# Designing a minibinder against a Fictibacillus flavodoxin-like protein

The target is a flavodoxin-like fold domain-containing protein from Fictibacillus.

Target sequence: MMNHLLLYCHLSNHSFNHALLEVYSKELEKKGHPVIVRNLYDLAFDSVLTEWEYENSLEGQYEVDVLNEQKHIAWCDCITLIYPVWWGGMPALLKGYIDRVFSYGFAYELDGEDPIPRLKGKTAITICTTGTPSEIYEENGMHDAMNVARNLSIFEFCGIQPIQSLYFGNVILAGDEKRRSMLEEVRYLAQTQ

Starting binder sequence: MSYSADYVESLIEQAMNAESSEERFEAFSELLDHLVKHGKGLEDLPPEEREDVEELIEYFIFN

Predicted starting complex, target first:
Amino acid sequence: MMNHLLLYCHLSNHSFNHALLEVYSKELEKKGHPVIVRNLYDLAFDSVLTEWEYENSLEGQYEVDVLNEQKHIAWCDCITLIYPVWWGGMPALLKGYIDRVFSYGFAYELDGEDPIPRLKGKTAITICTTGTPSEIYEENGMHDAMNVARNLSIFEFCGIQPIQSLYFGNVILAGDEKRRSMLEEVRYLAQTQ
Amino acid sequence: MSYSADYVESLIEQAMNAESSEERFEAFSELLDHLVKHGKGLEDLPPEEREDVEELIEYFIFN
């Protein structure tokens, strides 16, 4: 039994990404895992890190909305991101969440130029959808590029171990049978947690 | 629901007097949710309450 935090970022609660969220969270709960879901668009989370917030973090001071999210991250054993790939990466809202919430003093510190990770012991899972077919992104190296940008530069930098990165391609044009297969893959992933 | 300073005070007392870590976290969690929902910062709390909340923050978030 582990504490799961799911960060969901999508414009619509009627999307395939929302269906992935529903299947994954319900299977985790069915297995007895505590689950917290943060739906970033529903929260209207402010995604812009300001100069004063950055400077304040160096003094150990944080806005209350950031502290509230950090509380969930501190609580969790596993963080799962669920989002569509936009422009080769995260939607701006999710990236801004990371910019503000994975702050100096909470997610990492620096000893000179040497990073000191502060979130060791946590794991990460990523569940992405793409409009582009998966085989195209695999062949042109885009999956690898996105994995490095996210898993190495965000998660591992902060001490979080990425354990699974799923890319579901061509989701807009995929037929019902393929979408159901993708949902079953996510169900199976939850069952192995 | 409107902002309630009395509710905040009661949540802080629940967190500080809780018998279990789970109960303490639940009160702390509701406290931060209430502040966020109503656009309040730590600077909006009376000094003694702010000190208690900062102890809870250190304990649960930065320990």

Nothing here is measured in the laboratory: structures and binding outcomes alike are computed predictions.

## The helical contact surface

After L32F and L42F, the binder is predicted to hold the target far more loosely than the starting design, which remains the current lead. Leu32, on the binder's second helix, packs against the target's Leu67, Asn68 and Lys71, while Leu42, in the following loop, rests on the target's Val64. The mutant cannot be placed reliably on the target, so its contacts are unknown. Phenylalanine is greasy like leucine but larger and flatter, and either ring may fit poorly.

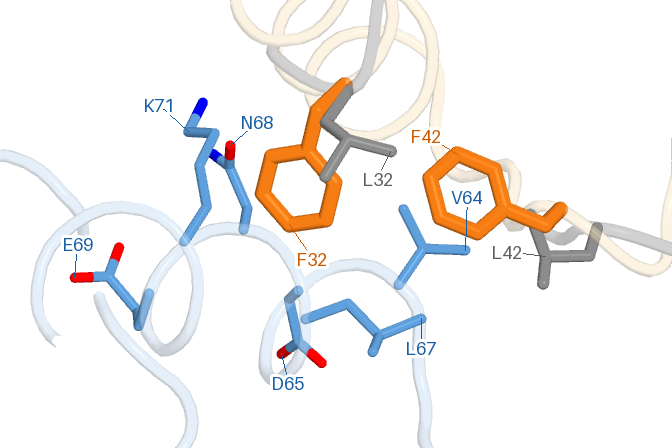
L32F and L42F laid onto the earlier pose near target Val64, Leu67, Asn68 and Lys71, with old side chains gray, new ones orange and target residues blue. Each close-up shows one of several predicted models, with close polar atoms joined by dashes; only those that persist from model to model count as bonds in the text.

The predicted effect of I57V and I61N is much weaker binding, and neither is kept. Both positions lie on the binder's third helix. Ile57 touches the target's Leu67, and Ile61 lies against its Leu67, Gln70, Lys71 and Phe106. No dependable bound structure emerges. Valine is one carbon smaller and asparagine is polar, so together they plausibly strip away nonpolar cover from the target's Leu67.

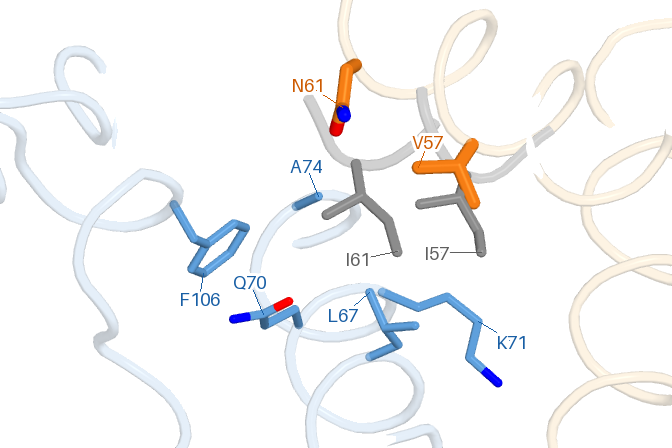
I61N and I57V laid onto the earlier pose, beside target Leu67, Gln70, Lys71 and Phe106.

The predicted interface with D33A and K40M is far poorer than the current lead's, so both are dropped. The binder's Asp33, on the second helix, hydrogen-bonds to the target's Asn68 and forms a salt bridge with its Lys71. Alanine can do neither. The binder's loop residue Lys40 only grazes the target's Val64. Losing the polar contacts is a reasonable explanation, but the mutant's position is uncertain and the two swaps cannot be separated.

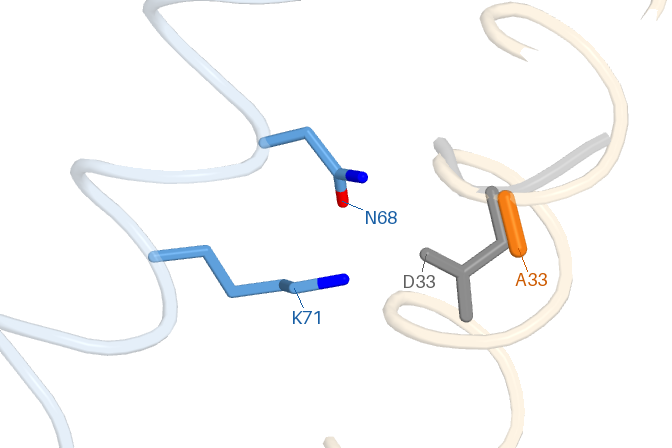
D33A laid onto the earlier pose, next to target Asn68 and Lys71.

Swapping in V36L and L42M makes the predicted hold much looser, and the current lead stands. The binder's Val36, on the second helix, fits against the target's Val64, Asp65 and Asn68, and its Leu42 also meets Val64. The mutant finds no convincing placement. Both swaps preserve nonpolar character, which suggests that shape matters here: leucine reaches farther than valine, and methionine is more flexible than leucine.

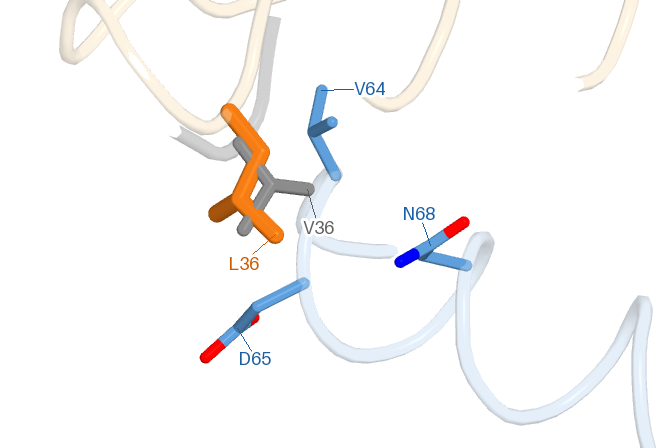
V36L beside target Val64, Asp65 and Asn68.

## The interface and its surrounding framework

With D6E and D52F, predicted binding comes out stronger, and this mutant becomes the current lead. Position 6 is on the binder's first helix and position 52 on its third, and neither has a lasting contact with the target before or after. One swap lengthens an acidic side chain, and the other trades a charge for an aromatic ring.

The contacts do not explain the gain. In fact, the binder's Phe28 and Leu32 stop packing on the target's Lys71, and its Leu42 stops packing on Val64. An indirect effect on how the helices sit together is possible.

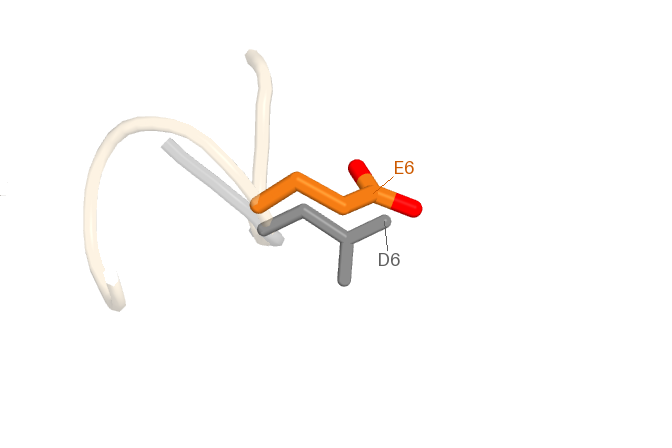
D6E, with no target residue near enough to be drawn.

After L35M and I61L, the binder is expected to grip far less tightly than the current lead, so neither swap carries forward. Leu35, on the binder's second helix, covers the target's Val64, and Ile61 still meets the target's Leu67, Gln70, Lys71 and Phe106. No trustworthy complex is obtained. Leucine has the same atoms as isoleucine but branches farther from the backbone, so even a swap that conserves size could spoil the fit. The more flexible methionine may contribute too.

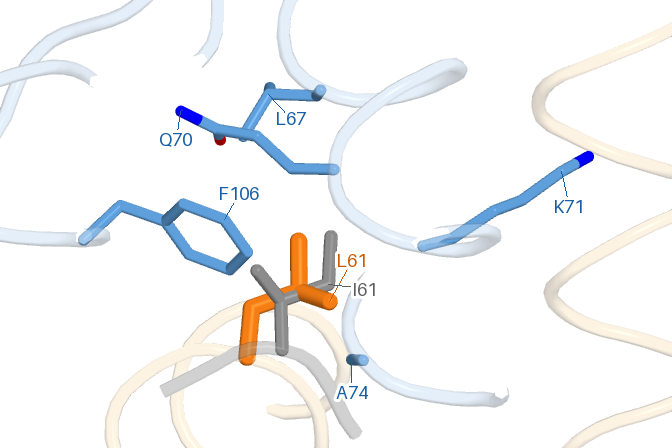
I61L among target Leu67, Gln70, Lys71, Ala74 and Phe106.

The expected effect of F25L and L32Y is a large loss of binding, and the pair is set aside. On the binder's second helix, Phe25 lies against the target's Lys71 and Trp75, and Leu32 against its Leu67 and Asn68. The mutant has no well-defined binding position. Leucine removes an aromatic face at one site while tyrosine adds bulk and a hydroxyl at the other, and either could disturb the packing.

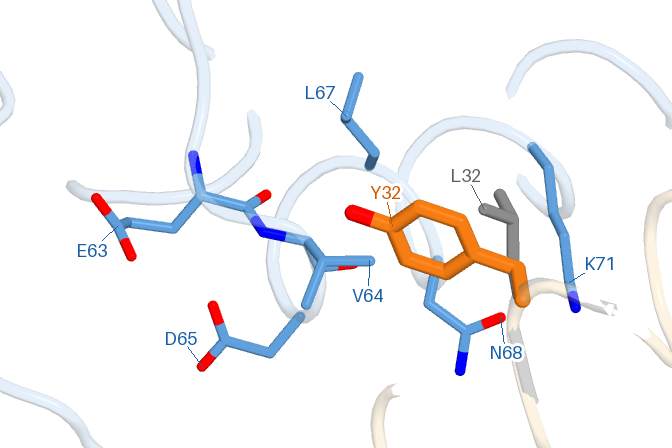
L32Y laid onto the earlier pose, near target Val64, Leu67, Asn68 and Lys71.

For S29D and D33I, the modelled interface is much worse than the current lead's, and both are discarded. Ser29, on the binder's second helix, packs against the target's Lys71 and hydrogen-bonds to it, including through backbone. The binder's Asp33 at this stage bonds only to the target's Asn68. Aspartate near a lysine looks attractive, yet the mutant cannot be confidently positioned. Aspartate may be too large for serine's close approach, and isoleucine, like alanine earlier, offers no side-chain hydrogen bond at position 33.

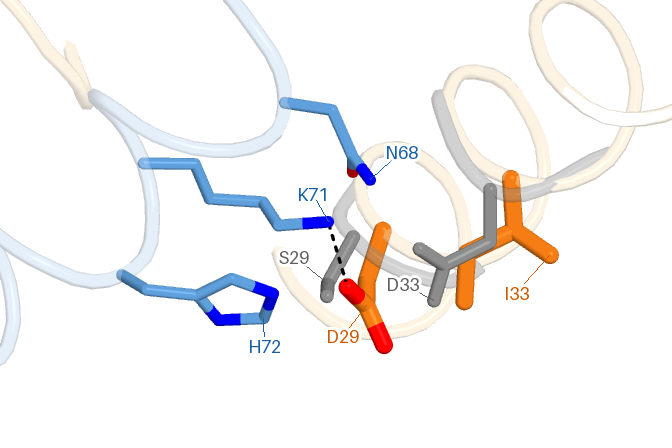
S29D and D33I facing target Asn68, Lys71 and His72.

Introducing A27P and Y59E tightens the predicted hold, and this mutant takes over as the current lead. Position 27, on the binder's second helix, and position 59, on its third, make no persistent target contact in either form. Proline restricts the backbone and often bends a helix, while glutamate replaces an aromatic ring with a negative charge. The binder's shape or charge could be responsible, but the contacts give no explanation and neither swap can be credited alone.

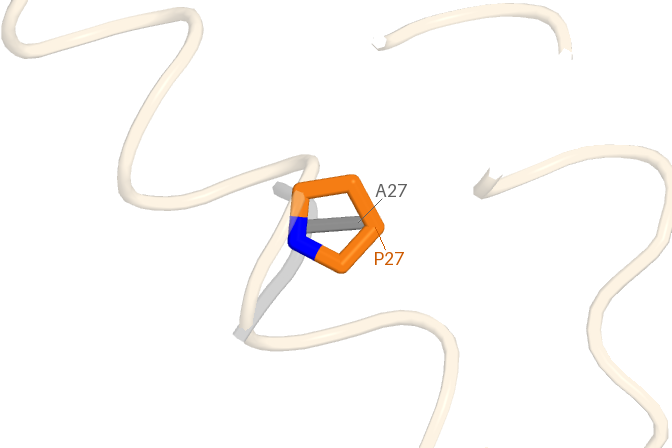
A27P, with no target residue within drawing distance.

## The binder's C-terminal contacts

With F60A and N63R, computed binding comes out weaker than for the current lead, which is retained. Position 60, on the binder's third helix, only brushes the target's Ala74, whether it holds phenylalanine or alanine. The binder's terminal residue 63 makes no consistent contact as asparagine or arginine. These contacts leave the loss unexplained, although the ring may help support the binder's own fold.

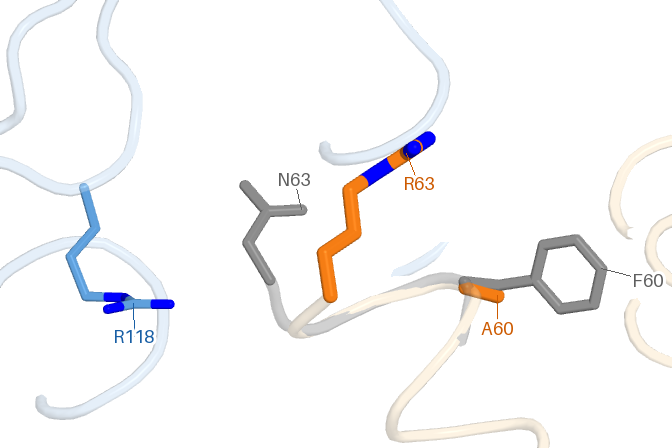
F60A and N63R, shown with target Arg118.

After V36N and F62S, the binder is predicted to hold on far more loosely, and the swaps are not adopted. In the current lead, Phe62 sits in the binder's tail against the target's Tyr62, Leu67, Gly105 and Phe106. Serine gives up all that packing and instead makes a backbone hydrogen bond with the target's Arg118.

The binder's Asn36 keeps contact with the target's Asp65 but loses Val64 and Asn68, and the binder's Leu35 also comes off Val64. The new hydrogen bond appears to be poor compensation for losing nonpolar contact in both places.

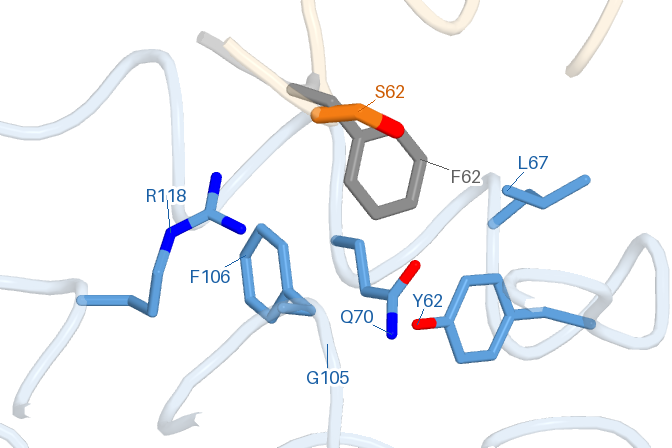
F62S near target Tyr62, Leu67, Gly105, Phe106 and Arg118.

The modelled effect of F28L and F62M is that binding gets much weaker, so the current lead is unchanged. On the binder's second helix, Leu28 packs on the target's Lys71, which Phe28 only skims. The binder's Met62, however, leaves the patch that phenylalanine covers and just brushes the target's Arg118.

Other contacts shift as well. The binder's Phe25 gains the target's Ile36 and His72, and its Asp33 forms a salt bridge with the target's Arg38. Meanwhile, the binder's Ser29 loses its packing and backbone hydrogen bond with Lys71, and its Leu32 loses Leu67. This suggests that the binder slides into a less favorable position, perhaps for lack of a ring at position 62.

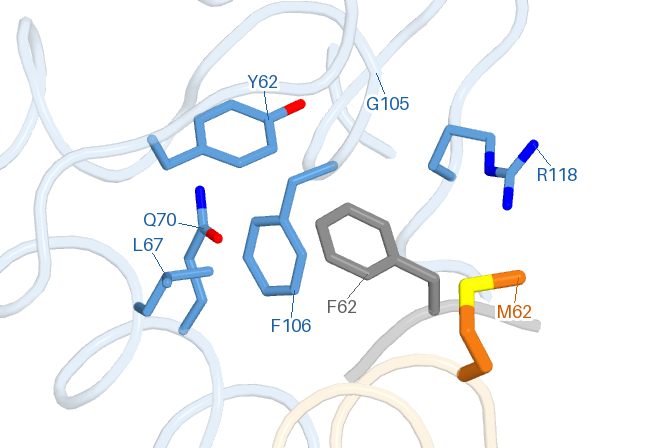
F62M with target Tyr62, Leu67, Gly105, Phe106 and Arg118.

## Packing around the target's Val64, Leu67 and Phe106

The interface predicted for L32K and V36I falls far short of the current lead's, and neither swap is kept. The binder's Leu32 and Val36, a helical turn apart, together cover the target's Val64, Asp65, Leu67 and Asn68. The mutant settles into no reliable arrangement. Lysine brings a charge to a packed position, while isoleucine adds a carbon where valine may already fill the space.

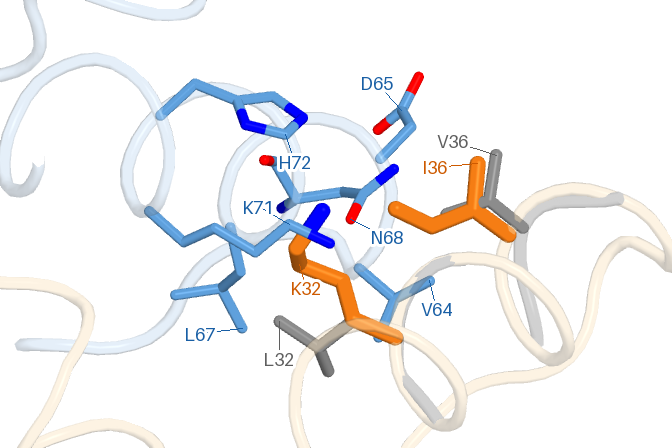
L32K and V36I laid onto the earlier pose, beside target Val64, Asp65, Leu67 and Asn68.

Making L32M and I61R loosens the expected hold greatly, and the current lead stays. The binder's Leu32 and Ile61 both meet the target's Leu67, from different helices, and no credible bound position is found once they are replaced. Both new side chains are long and flexible, and arginine also carries positive charge toward the target's Lys71. Compact nonpolar residues probably suit this spot better.

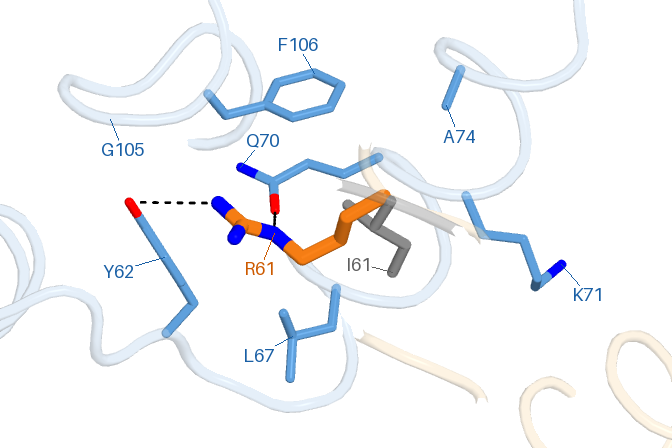
I61R near target Leu67, Gln70, Lys71 and Phe106.

With F25I and F62Y, predicted binding comes out far weaker than for the current lead, so both are left behind. The binder's Phe25 now has only a glancing contact with the target's Lys71, whereas its Phe62 is well packed against Tyr62, Leu67, Gly105 and Phe106. The mutant's contacts cannot be established. Tyrosine keeps the ring, but its hydroxyl may lack room or a partner. The swap at position 25 could matter too.

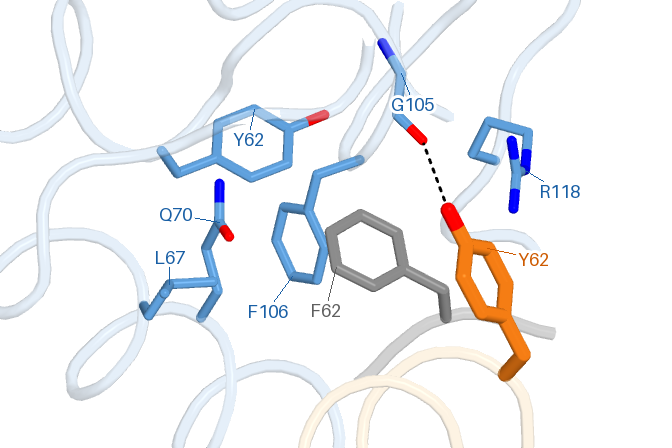
F62Y beside target Tyr62, Leu67, Gly105 and Phe106.

After L35F and I61H, the modelled binder holds the target much less firmly, and the mutant is passed over. Rings replace the binder's Leu35, against the target's Val64, and its Ile61, against Leu67, Gln70, Lys71 and Phe106. No clear binding mode results. Mutants carrying asparagine, leucine, arginine or histidine at position 61 all fare badly, which suggests a preference for isoleucine's particular shape, though each includes a second swap.

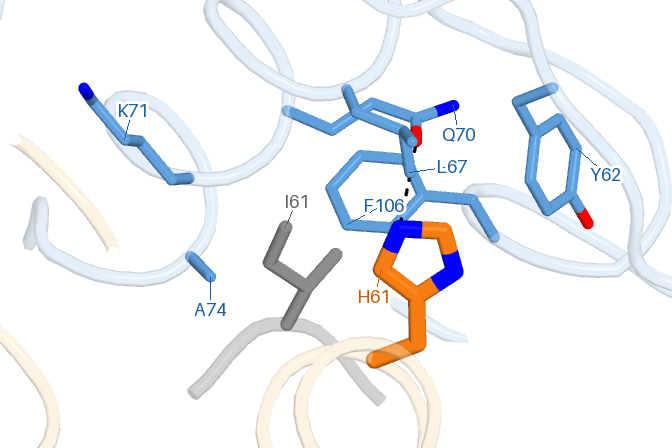
I61H among target Leu67, Gln70, Lys71, Ala74 and Phe106.

The predicted effect of L32S and F60I is far weaker binding, and the current lead is kept. The binder's Leu32 packs on the target's Leu67 and Asn68, while its Phe60 scarcely reaches Ala74. The mutant's placement is unresolved. Serine is probably too small and polar to replace leucine, and isoleucine, like alanine before it, removes the ring at position 60. Larger, smaller, charged and flexible replacements for Leu32 all appear in poor mutants, consistent with a close fit.

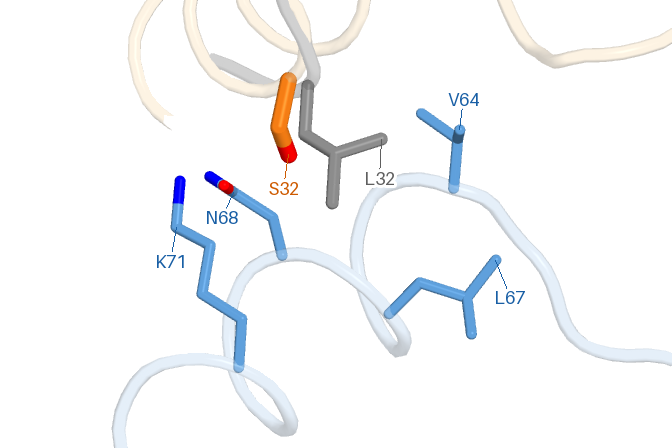
L32S laid onto the earlier pose, near target Val64, Leu67, Asn68 and Lys71.

## What the target favors

The best design carries D6E, A27P, D52F and Y59E. It is predicted to bind far better than the starting design, and its interface is modelled with confidence.

Final binder sequence: MSYSAEYVESLIEQAMNAESSEERFEPFSELLDHLVKHGKGLEDLPPEEREFVEELIEEFIFN

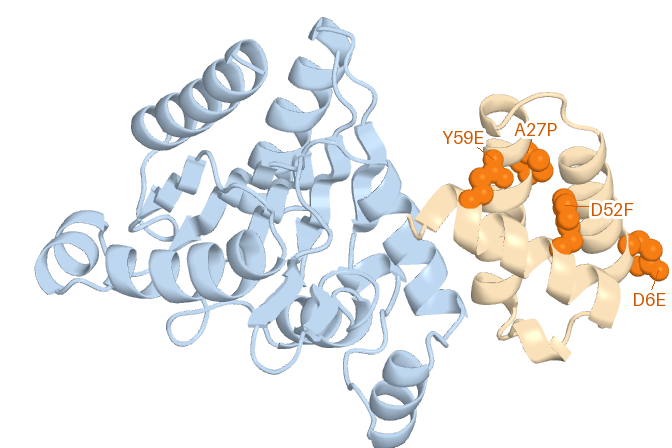
The whole final complex, with the target pale blue, the binder pale orange and side chains that differ from the start as orange spheres.

The predictions favor a closely fitted, mostly nonpolar surface against the target's helix from Val64 to Lys71 and the neighboring loop residues Tyr62, Gly105 and Phe106. On the binder, Leu35 and Val36 cover the target's Val64, while Leu32, Ile57 and Ile61 gather around its Leu67. Branched aliphatic side chains of these sizes seem to suit those positions. The binder's Phe62 supplies a plain aromatic ring for the loop patch, and its small, polar Ser29 hydrogen-bonds to the target's Lys71.

The predictions argue against adding charge, polarity or bulk at the packed positions, against shrinking them, and against assuming that a similar hydrophobic residue will do. Because every mutant pairs two swaps, these preferences are inferences. The predicted gains both come from positions without steady target contact, though changes there do not always help, so the favored approach is to preserve the contact residues and explore the framework around them.